Client: The target is the YbjN domain-containing protein from Robiginitomaculum sp.

Target sequence: MNLEPKLEIDLETSSTWEDPLDEVEQFLSEEQIPFERPSETEIQFSVTGTWCEYPMWFRWLAGPALLQVGLGIDTRVPENRRSDVADLVVQINERLLVGHFDMWSGDRTLVFRHGQLFEAGQAIREPLIRKMSAAATEAAEYLVPALNFLLWSDKTVNQAVEAAMFDTVGEA

Starting minibinder: NREADLKYMFFLLEQLKEIAEKHPEFKEEYERFKSEVDEFFDNGGDDDDELDELLMELFRALHNAKKRLRQ

In silico complex, binder last:
Amino acid sequence: MNLEPKLEIDLETSSTWEDPLDEVEQFLSEEQIPFERPSETEIQFSVTGTWCEYPMWFRWLAGPALLQVGLGIDTRVPENRRSDVADLVVQINERLLVGHFDMWSGDRTLVFRHGQLFEAGQAIREPLIRKMSAAATEAAEYLVPALNFLLWSDKTVNQAVEAAMFDTVGEA
Amino acid sequence: NREADLKYMFFLLEQLKEIAEKHPEFKEEYERFKSEVDEFFDNGGDDDDELDELLMELFRALHNAKKRLRQ
């Protein structure tokens, strides 16, 4: 019943947390990447990779202060190849510094996910958004060539990884 | 399954050909692989180790070409 004017001001000030999805829009606009914002908590876009297009998204969960980047692999995994692809995913994930791939059991869709938690009042800046997007696309660039080799040839998972990882040798 | 590997090799060679037709800087690389594939079959086409190496080299060449064009 005693409602101080300062309390109302504090509530408005505490609600001025920067919206990380505005920073995502800034990143996408600077890169001239078209995007859709289907909700207050999600932005969807696509990035052209070496072998295919990657559907991607950012999600913001204000409660836990979680920013998530996701990337889907547009290649459907045949049921009879599930075990080989799962082995490939495990081997690729071992090499990733950030994030991971999963195969969703319902439809065998391969998805990359990485989440960043923030403390209250911590600023979220466009350079972080850029790094999160790069991590997802770089991870996909490791997985997709090996996945294509595995699915289209009669080679083992180890051979597919070897074929796709020649860039590592070239850096030396 | 040798048949799958041969089918994939020809698919990769065709993809590299299409790139070379649009981007002349890849023409010599395509002609080299075309010649290597022709020689493989002229020599009988039955060396599985040679097929494996040729398939891997062609895959890597196509992958590298696609990466350079994306940049």

Consultant: Every structure and binding outcome here is computed rather than measured.

Client: What does p.Asp52Asn + p.Arg70Phe do to the binder?

Consultant: Predicted affinity decreases, so the starting design remains the baseline. Both positions are in the binder's third helix. Asp52 forms a salt bridge with the target's Lys155, while Arg70 forms one with its Glu141 and lies against its Gly49 and Thr50. The variant cannot be placed reliably, but neutral replacements cannot keep those charge pairs, which may explain the decline.

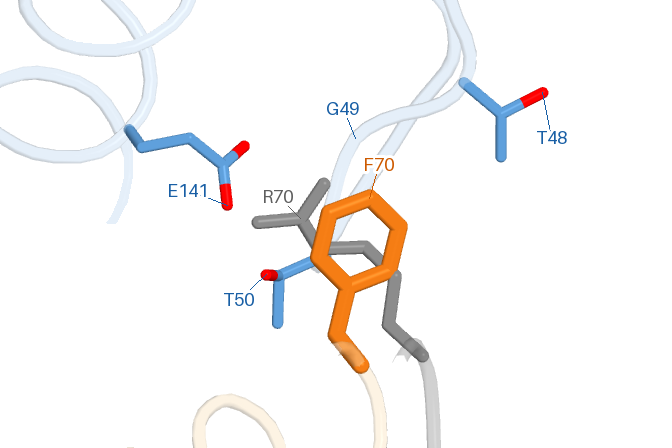
The binder's p.Arg70Phe near target Thr48, Gly49, Thr50 and Glu141, with the old side chain gray, the new one orange and target residues blue. Only one of the repeated predictions is pictured each time, with dashes for its possible hydrogen bonds; some don't hold up in repeat predictions, and the text doesn't count them.

Client: And p.Arg60Lys + p.Lys67Arg, further along from Asp52?

Consultant: Computed binding goes down, and the baseline stays. The binder's Arg60 hydrogen-bonds to the target backbone at Glu162 and Ala163, and its Lys67 pairs with the target's Asp167. The new arrangement is uncertain. Both charges are preserved, so side-chain shape or reach may be responsible.

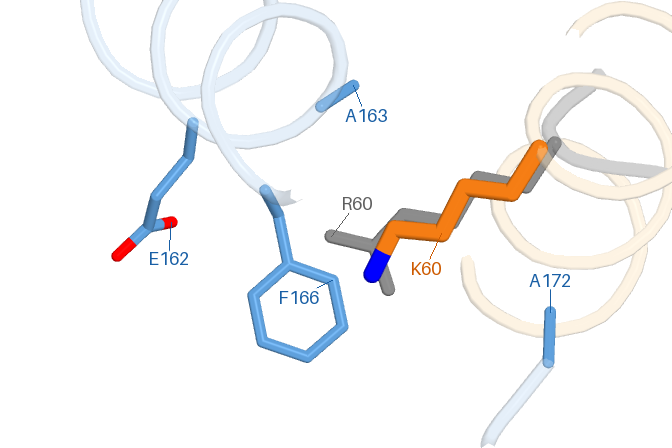
The binder's p.Arg60Lys beside target Glu162, Ala163 and Phe166.

Client: How does p.Asn1Arg + p.Phe59Tyr fare?

Consultant: The pair is computed to be unfavorable and is dropped. The binder's N-terminal Asn1 makes a backbone hydrogen bond with the target's Asp154. Its Phe59, in helix 3, nestles among the target's Trp51, Pro145, Phe149, Ala163 and Ala164. A hydroxyl might suit that nonpolar patch poorly, though there is no dependable model of the variant to show it.

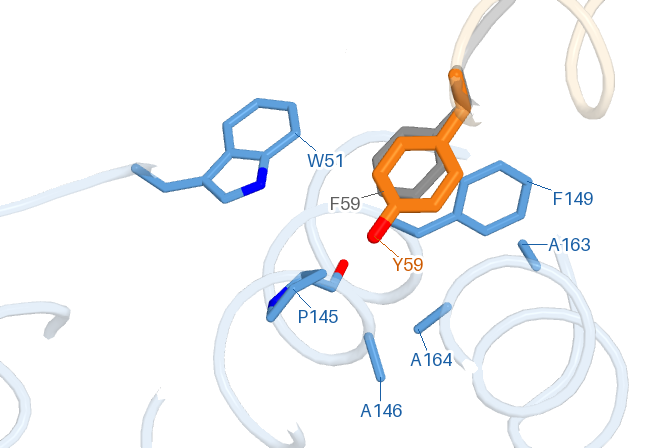
The binder's p.Phe59Tyr, overlaid on the earlier pose, among target Trp51, Pro145, Phe149 and Ala163.

Client: What about p.Tyr8Phe + p.Arg60Gln?

Consultant: Predicted affinity increases greatly, and this becomes the baseline. In the binder's first helix, Phe8 keeps tyrosine's contacts with the target's Phe149 and Trp152 and adds its Ser153. Gln60 gives up the hydrogen bond to the target's Glu162 but retains the one to its Ala163. The binder's Phe11 also reaches target Trp152, while its Leu55 leaves target Phe149. Shedding the hydroxyl may let the ring settle better against its aromatic neighbors, but either mutation could supply the gain.

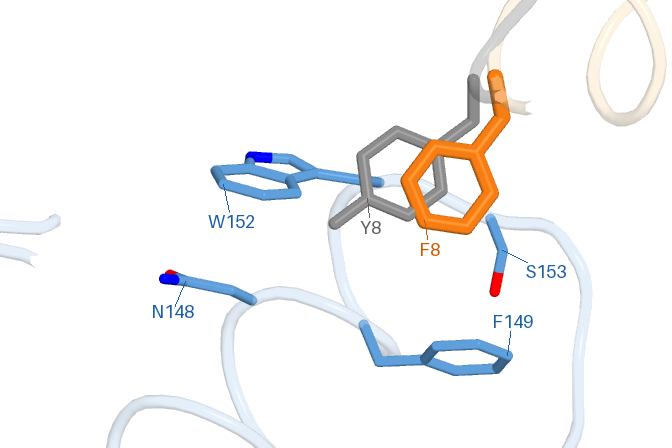
The binder's p.Tyr8Phe against target Phe149, Trp152 and Ser153.

Client: On that baseline, what happens with p.His63Leu + p.Arg70Phe?

Consultant: Predicted binding is sharply reduced, so neither is kept. The binder's His63, in helix 3, touches the target's Trp51 and Pro145 and hydrogen-bonds to that tryptophan. Leucine loses the bond, although it also reaches target Ala164 and Phe166. Phe70 rests against target Thr48 and Gly49, without arginine's bond to the Thr48 backbone or its salt bridge to Glu141. The added nonpolar contact apparently cannot replace these polar interactions.

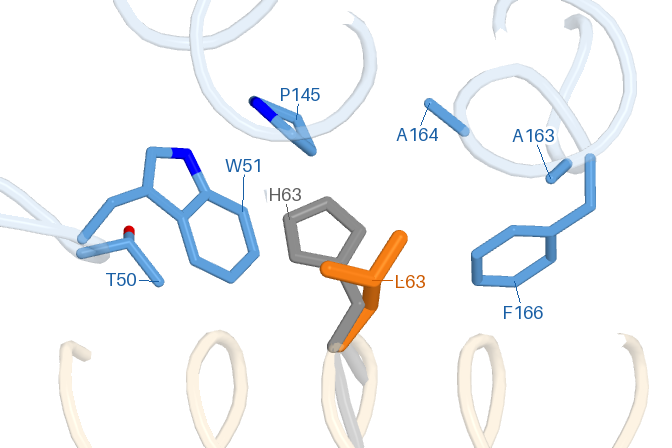
The binder's p.His63Leu near target Trp51, Pro145, Ala164 and Phe166.

Client: How about p.Asn1Ser + p.Leu58Thr?

Consultant: Computed binding goes up, and both mutations join the baseline. The binder's Ser1 keeps the backbone hydrogen bond with target Asp154 but loses asparagine's additional contact there. Position 58, in helix 3, has no consistent target contact before or after, and the binder's His63 loses its bond to target Trp51. These contacts do not explain the gain.

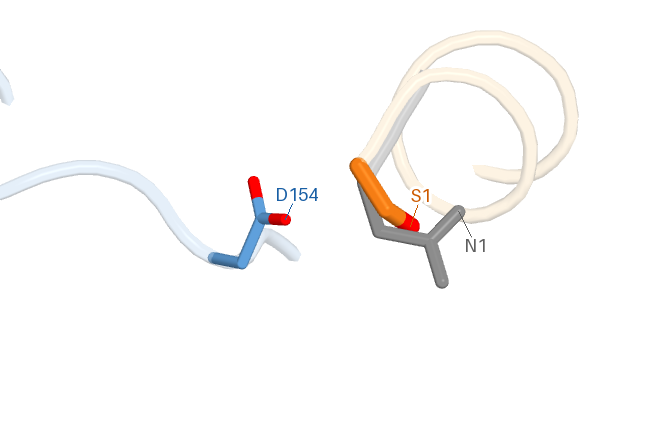
The binder's p.Asn1Ser next to target Asp154.

Client: What is predicted for p.Phe8Leu + p.His63Tyr?

Consultant: They are expected to hurt considerably, and the baseline stands. Leucine removes the binder's ring from beside target Phe149 and Trp152, while tyrosine puts a larger ring where histidine meets target Trp51 and Pro145. Lost aromatic contact or crowding could be the cause, but the variant's position is unresolved.

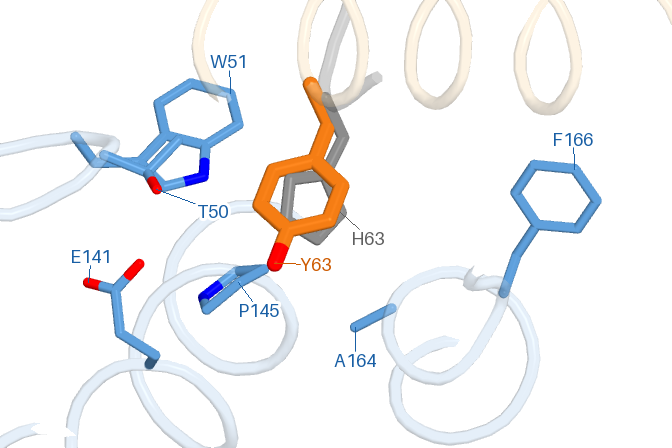
The binder's p.His63Tyr near target Thr50, Trp51 and Pro145.

Client: And p.Phe11Gly + p.Phe59Tyr?

Consultant: Predicted affinity decreases steeply, so the design is set aside. Glycine removes the binder's contact from position 11 to target Trp152 and may loosen helix 1 through its flexibility. Tyr59 keeps most of phenylalanine's neighbors and hydrogen-bonds to the backbone of target Pro145. The binder's Gln60 and Lys67 also gain contacts, with target Glu162 and Thr50 respectively. These additions do not rescue the pair, though tyrosine's own effect is unknown.

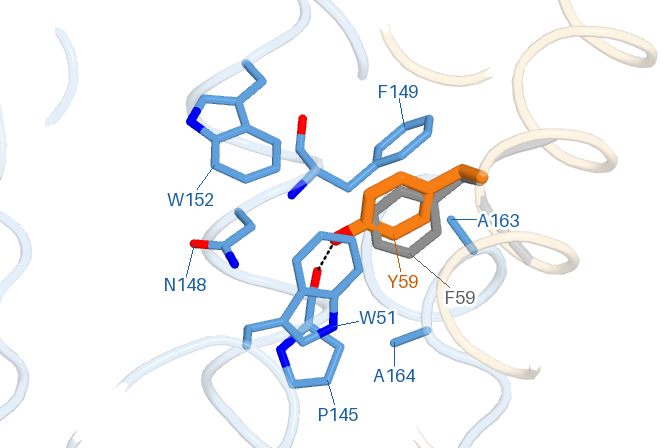
The binder's p.Phe59Tyr among target Trp51, Pro145, Phe149 and Trp152.

Client: What comes of p.Asp5Tyr + p.Asp52Trp?

Consultant: This is computed to be highly unfavorable and is not carried forward. The binder's Asp5 in helix 1 and Asp52 in helix 3 both form salt bridges with target Lys155, although Asp5 also sits near the target's like-charged Asp154. No trustworthy placement emerges. Bulky, neutral rings probably leave the lysine without its acidic partners.

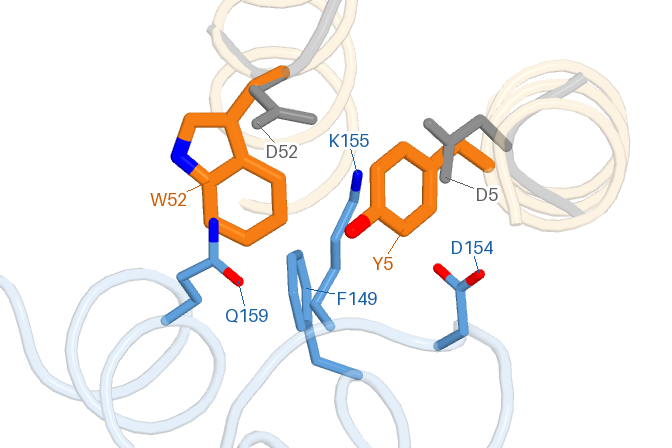
The binder's p.Asp5Tyr + p.Asp52Trp, overlaid on the earlier pose, near target Asp154 and Lys155.

Client: Where does p.Leu55Phe + p.Leu62Tyr lead?

Consultant: Computed binding goes down a long way, and both leucines stay. In the binder's third helix, Leu55 only grazes target Lys155, and Leu62 leans on target Trp51. The larger rings may crowd the interface or the binder's own core, but the model is too uncertain to tell.

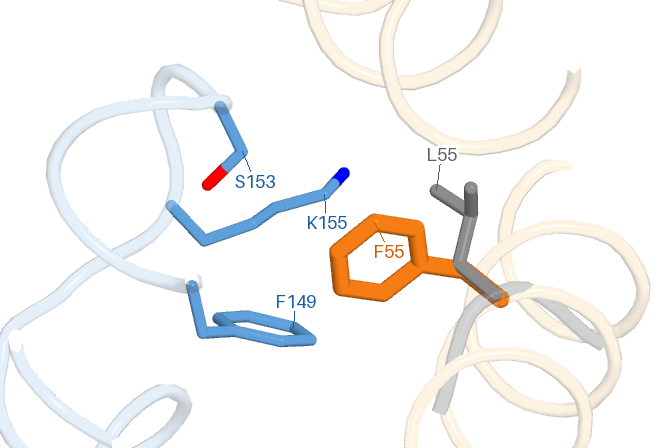
The binder's p.Leu55Phe, overlaid on the earlier pose, near target Phe149, Ser153 and Lys155.

Client: What about p.Met56Ser + p.Lys66Ser in the same helix?

Consultant: Predicted binding is greatly reduced, leaving the baseline as it is. The binder's Met56 touches target Phe149, Glu162 and Ala163, and its Lys66 lies against target Trp51. The variant has no well-defined binding position. Serine is plausibly too short to cover either surface, and it also favors helices less.

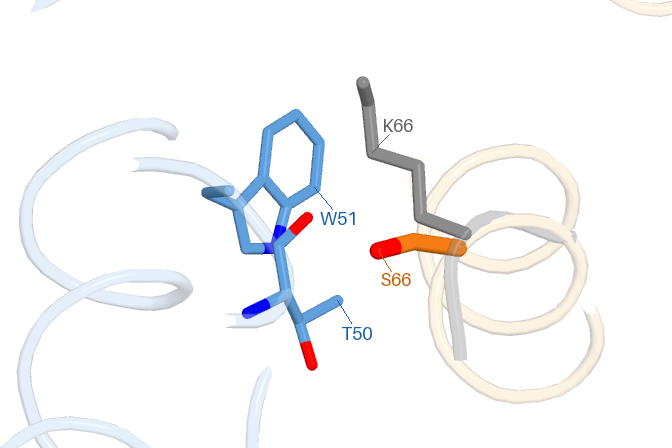
The binder's p.Lys66Ser, overlaid on the earlier pose, beside target Thr50 and Trp51.

Client: How does p.Ser1Lys + p.Lys66Asn compare?

Consultant: Predicted affinity decreases markedly, and neither is adopted. The binder's Ser1 bonds through the backbone to target Asp154, so a lysine there might seem a natural partner, but the complex cannot be modelled with confidence. Asparagine at binder position 66 lacks lysine's charge and long carbon chain, which may matter beside target Trp51.

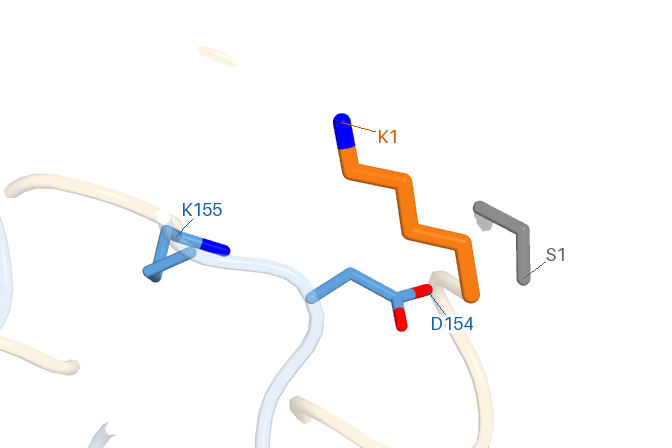
The binder's p.Ser1Lys near target Asp154 and Lys155.

Client: And p.Asp5Glu + p.Phe8Ile, both in helix 1?

Consultant: The combination is expected to hurt substantially and is discarded. Glutamate lengthens the binder's acidic partner for target Lys155, while isoleucine replaces the ring that meets target Phe149, Trp152 and Ser153. Their new contacts are unclear. Together with the leucine design, this suggests that position 8 prefers an aromatic ring, although neither design changes it alone.

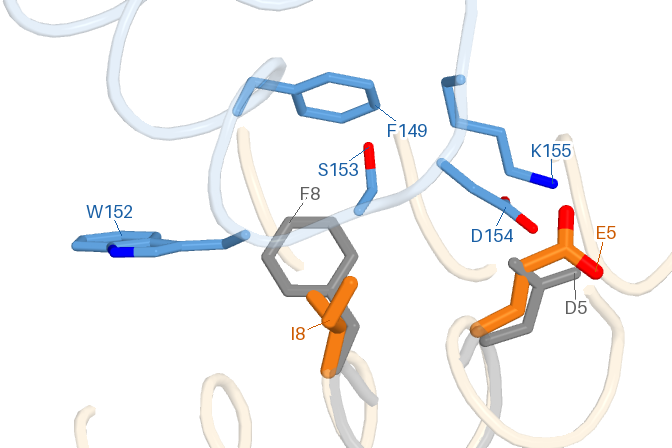
The binder's p.Asp5Glu + p.Phe8Ile, overlaid on the earlier pose, near target Phe149, Trp152 and Lys155.

Client: What does p.Ser1His + p.Lys66Met give?

Consultant: Computed binding goes down sharply, so the baseline holds. The binder's His1 preserves the backbone bond with target Asp154, and Met66 keeps target Trp51 and adds Thr50. Nearby, the binder's Arg70 loses its bond to the backbone of target Thr48. That modest change hardly explains so large a drop, but a long nonpolar chain at 66 may not be enough.

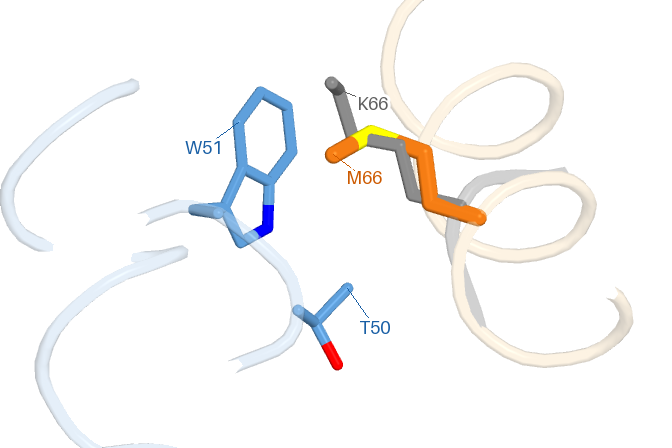
The binder's p.Lys66Met against target Thr50 and Trp51.

Client: What is the outcome of p.Asp52Asn + p.Lys66Leu?

Consultant: Predicted binding is reduced, and the pair is left behind. The binder's Asn52 holds target Lys155 with a hydrogen bond in place of a salt bridge. Leu66 still touches target Trp51, but the binder's Arg70 lets go of target Thr48, Gly49 and Glu141. Lost charge pairing at both ends of helix 3 is a plausible cause.

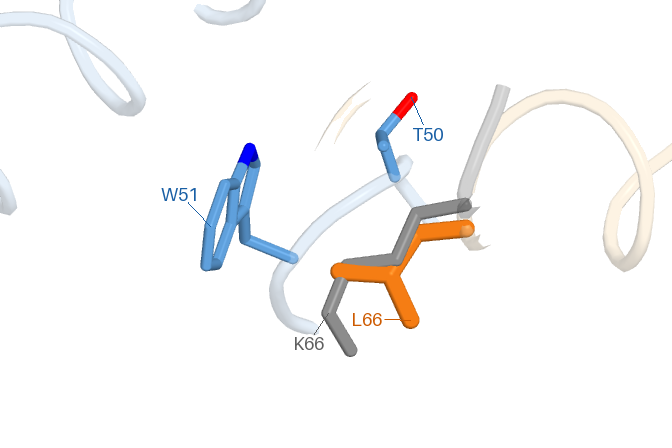
The binder's p.Lys66Leu beside target Thr50 and Trp51.

Client: How does p.Ala4Lys + p.Phe33Arg do?

Consultant: Predicted affinity increases, making this the baseline. In helix 1, the binder's Ala4 only brushes target Asp154. Lys4 forms a salt bridge with it, hydrogen-bonds to the target backbone at Leu151 and Ser153, and lies along target Trp152, at the cost of approaching the target's positive Arg81. The binder's Asp5 gains a bond to the backbone of target Asp154, and its Leu55 contacts target Phe149 and Lys155. Position 33, in helix 2, makes no lasting target contact either way. Lysine's reach and charge are the likelier explanation, though an indirect effect of Arg33 remains possible.

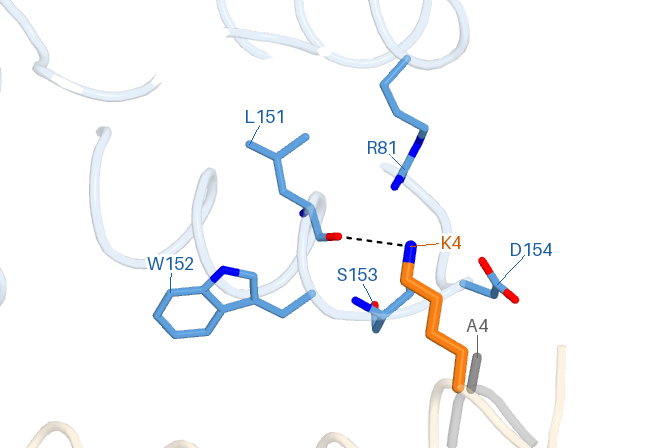
The binder's p.Ala4Lys among target Arg81, Leu151, Trp152, Ser153 and Asp154.

Client: And p.His63Leu + p.Asn64Arg?

Consultant: They are computed to be strongly unfavorable, so the baseline is retained. In this baseline, the binder's His63 again hydrogen-bonds to target Trp51. Leucine loses that residue entirely and touches target Pro145 and Ala164, while position 64 has no stable target contact as either residue. The binder's Gln60 and Arg70 lose their bonds to the backbone of target Ala163 and Thr48, although Arg70 gains a salt bridge to target Glu138. Histidine may help seat this end of the helix.

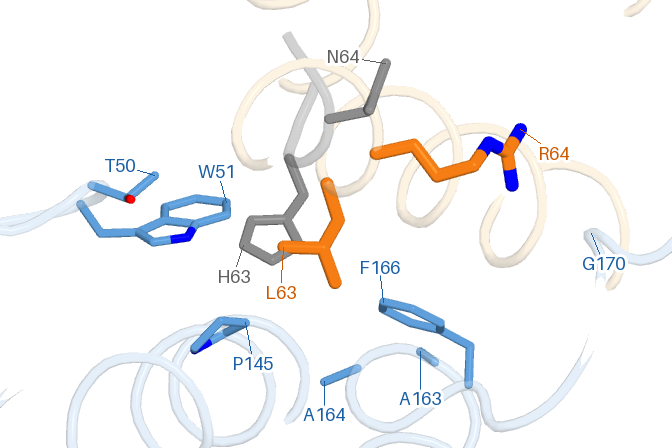
The binder's p.His63Leu + p.Asn64Arg near target Trp51, Pro145 and Ala164.

Client: Which design is best overall?

Consultant: The one carrying p.Asn1Ser + p.Ala4Lys + p.Tyr8Phe + p.Phe33Arg + p.Leu58Thr + p.Arg60Gln. Its predicted binding is greatly improved over the start, and its interface is modelled with confidence.

Final sequence: SREKDLKFMFFLLEQLKEIAEKHPEFKEEYERRKSEVDEFFDNGGDDDDELDELLMETFQALHNAKKRLRQ

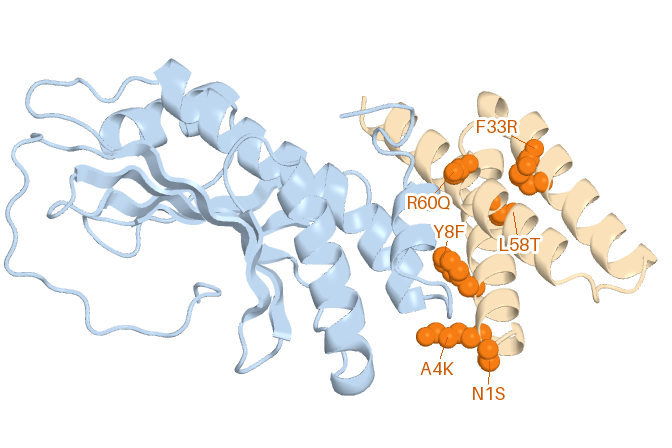
The final complex, with the target pale blue, the binder pale orange and side chains that differ from the start as orange spheres.

Client: So what does this target want from a binder?

Consultant: The predictions favor a nonpolar center with polar anchors at its edges. Binder Phe8 covers target Phe149 and Trp152, and binder Phe59 sits among target Trp51, Pro145, Phe149 and Ala163, supported by the binder's Leu55, Met56 and Leu62. Around target Asp154 and Lys155, they favor a small serine at binder position 1, lysine at 4, and aspartates at 5 and 52. Along helix 3, they favor Gln60 bonding to the backbone of target Ala163, His63 and Lys66 against target Trp51, and Arg70 reaching target Thr48 and Glu141.

They argue against neutralizing the binder's salt bridges, removing the ring at 8, shortening 11, 56 or 66, adding bulk at 55 or 62, and putting tyrosine at 59 or leucine or tyrosine at 63. Because the mutations come in pairs, each of these single-position preferences is an inference.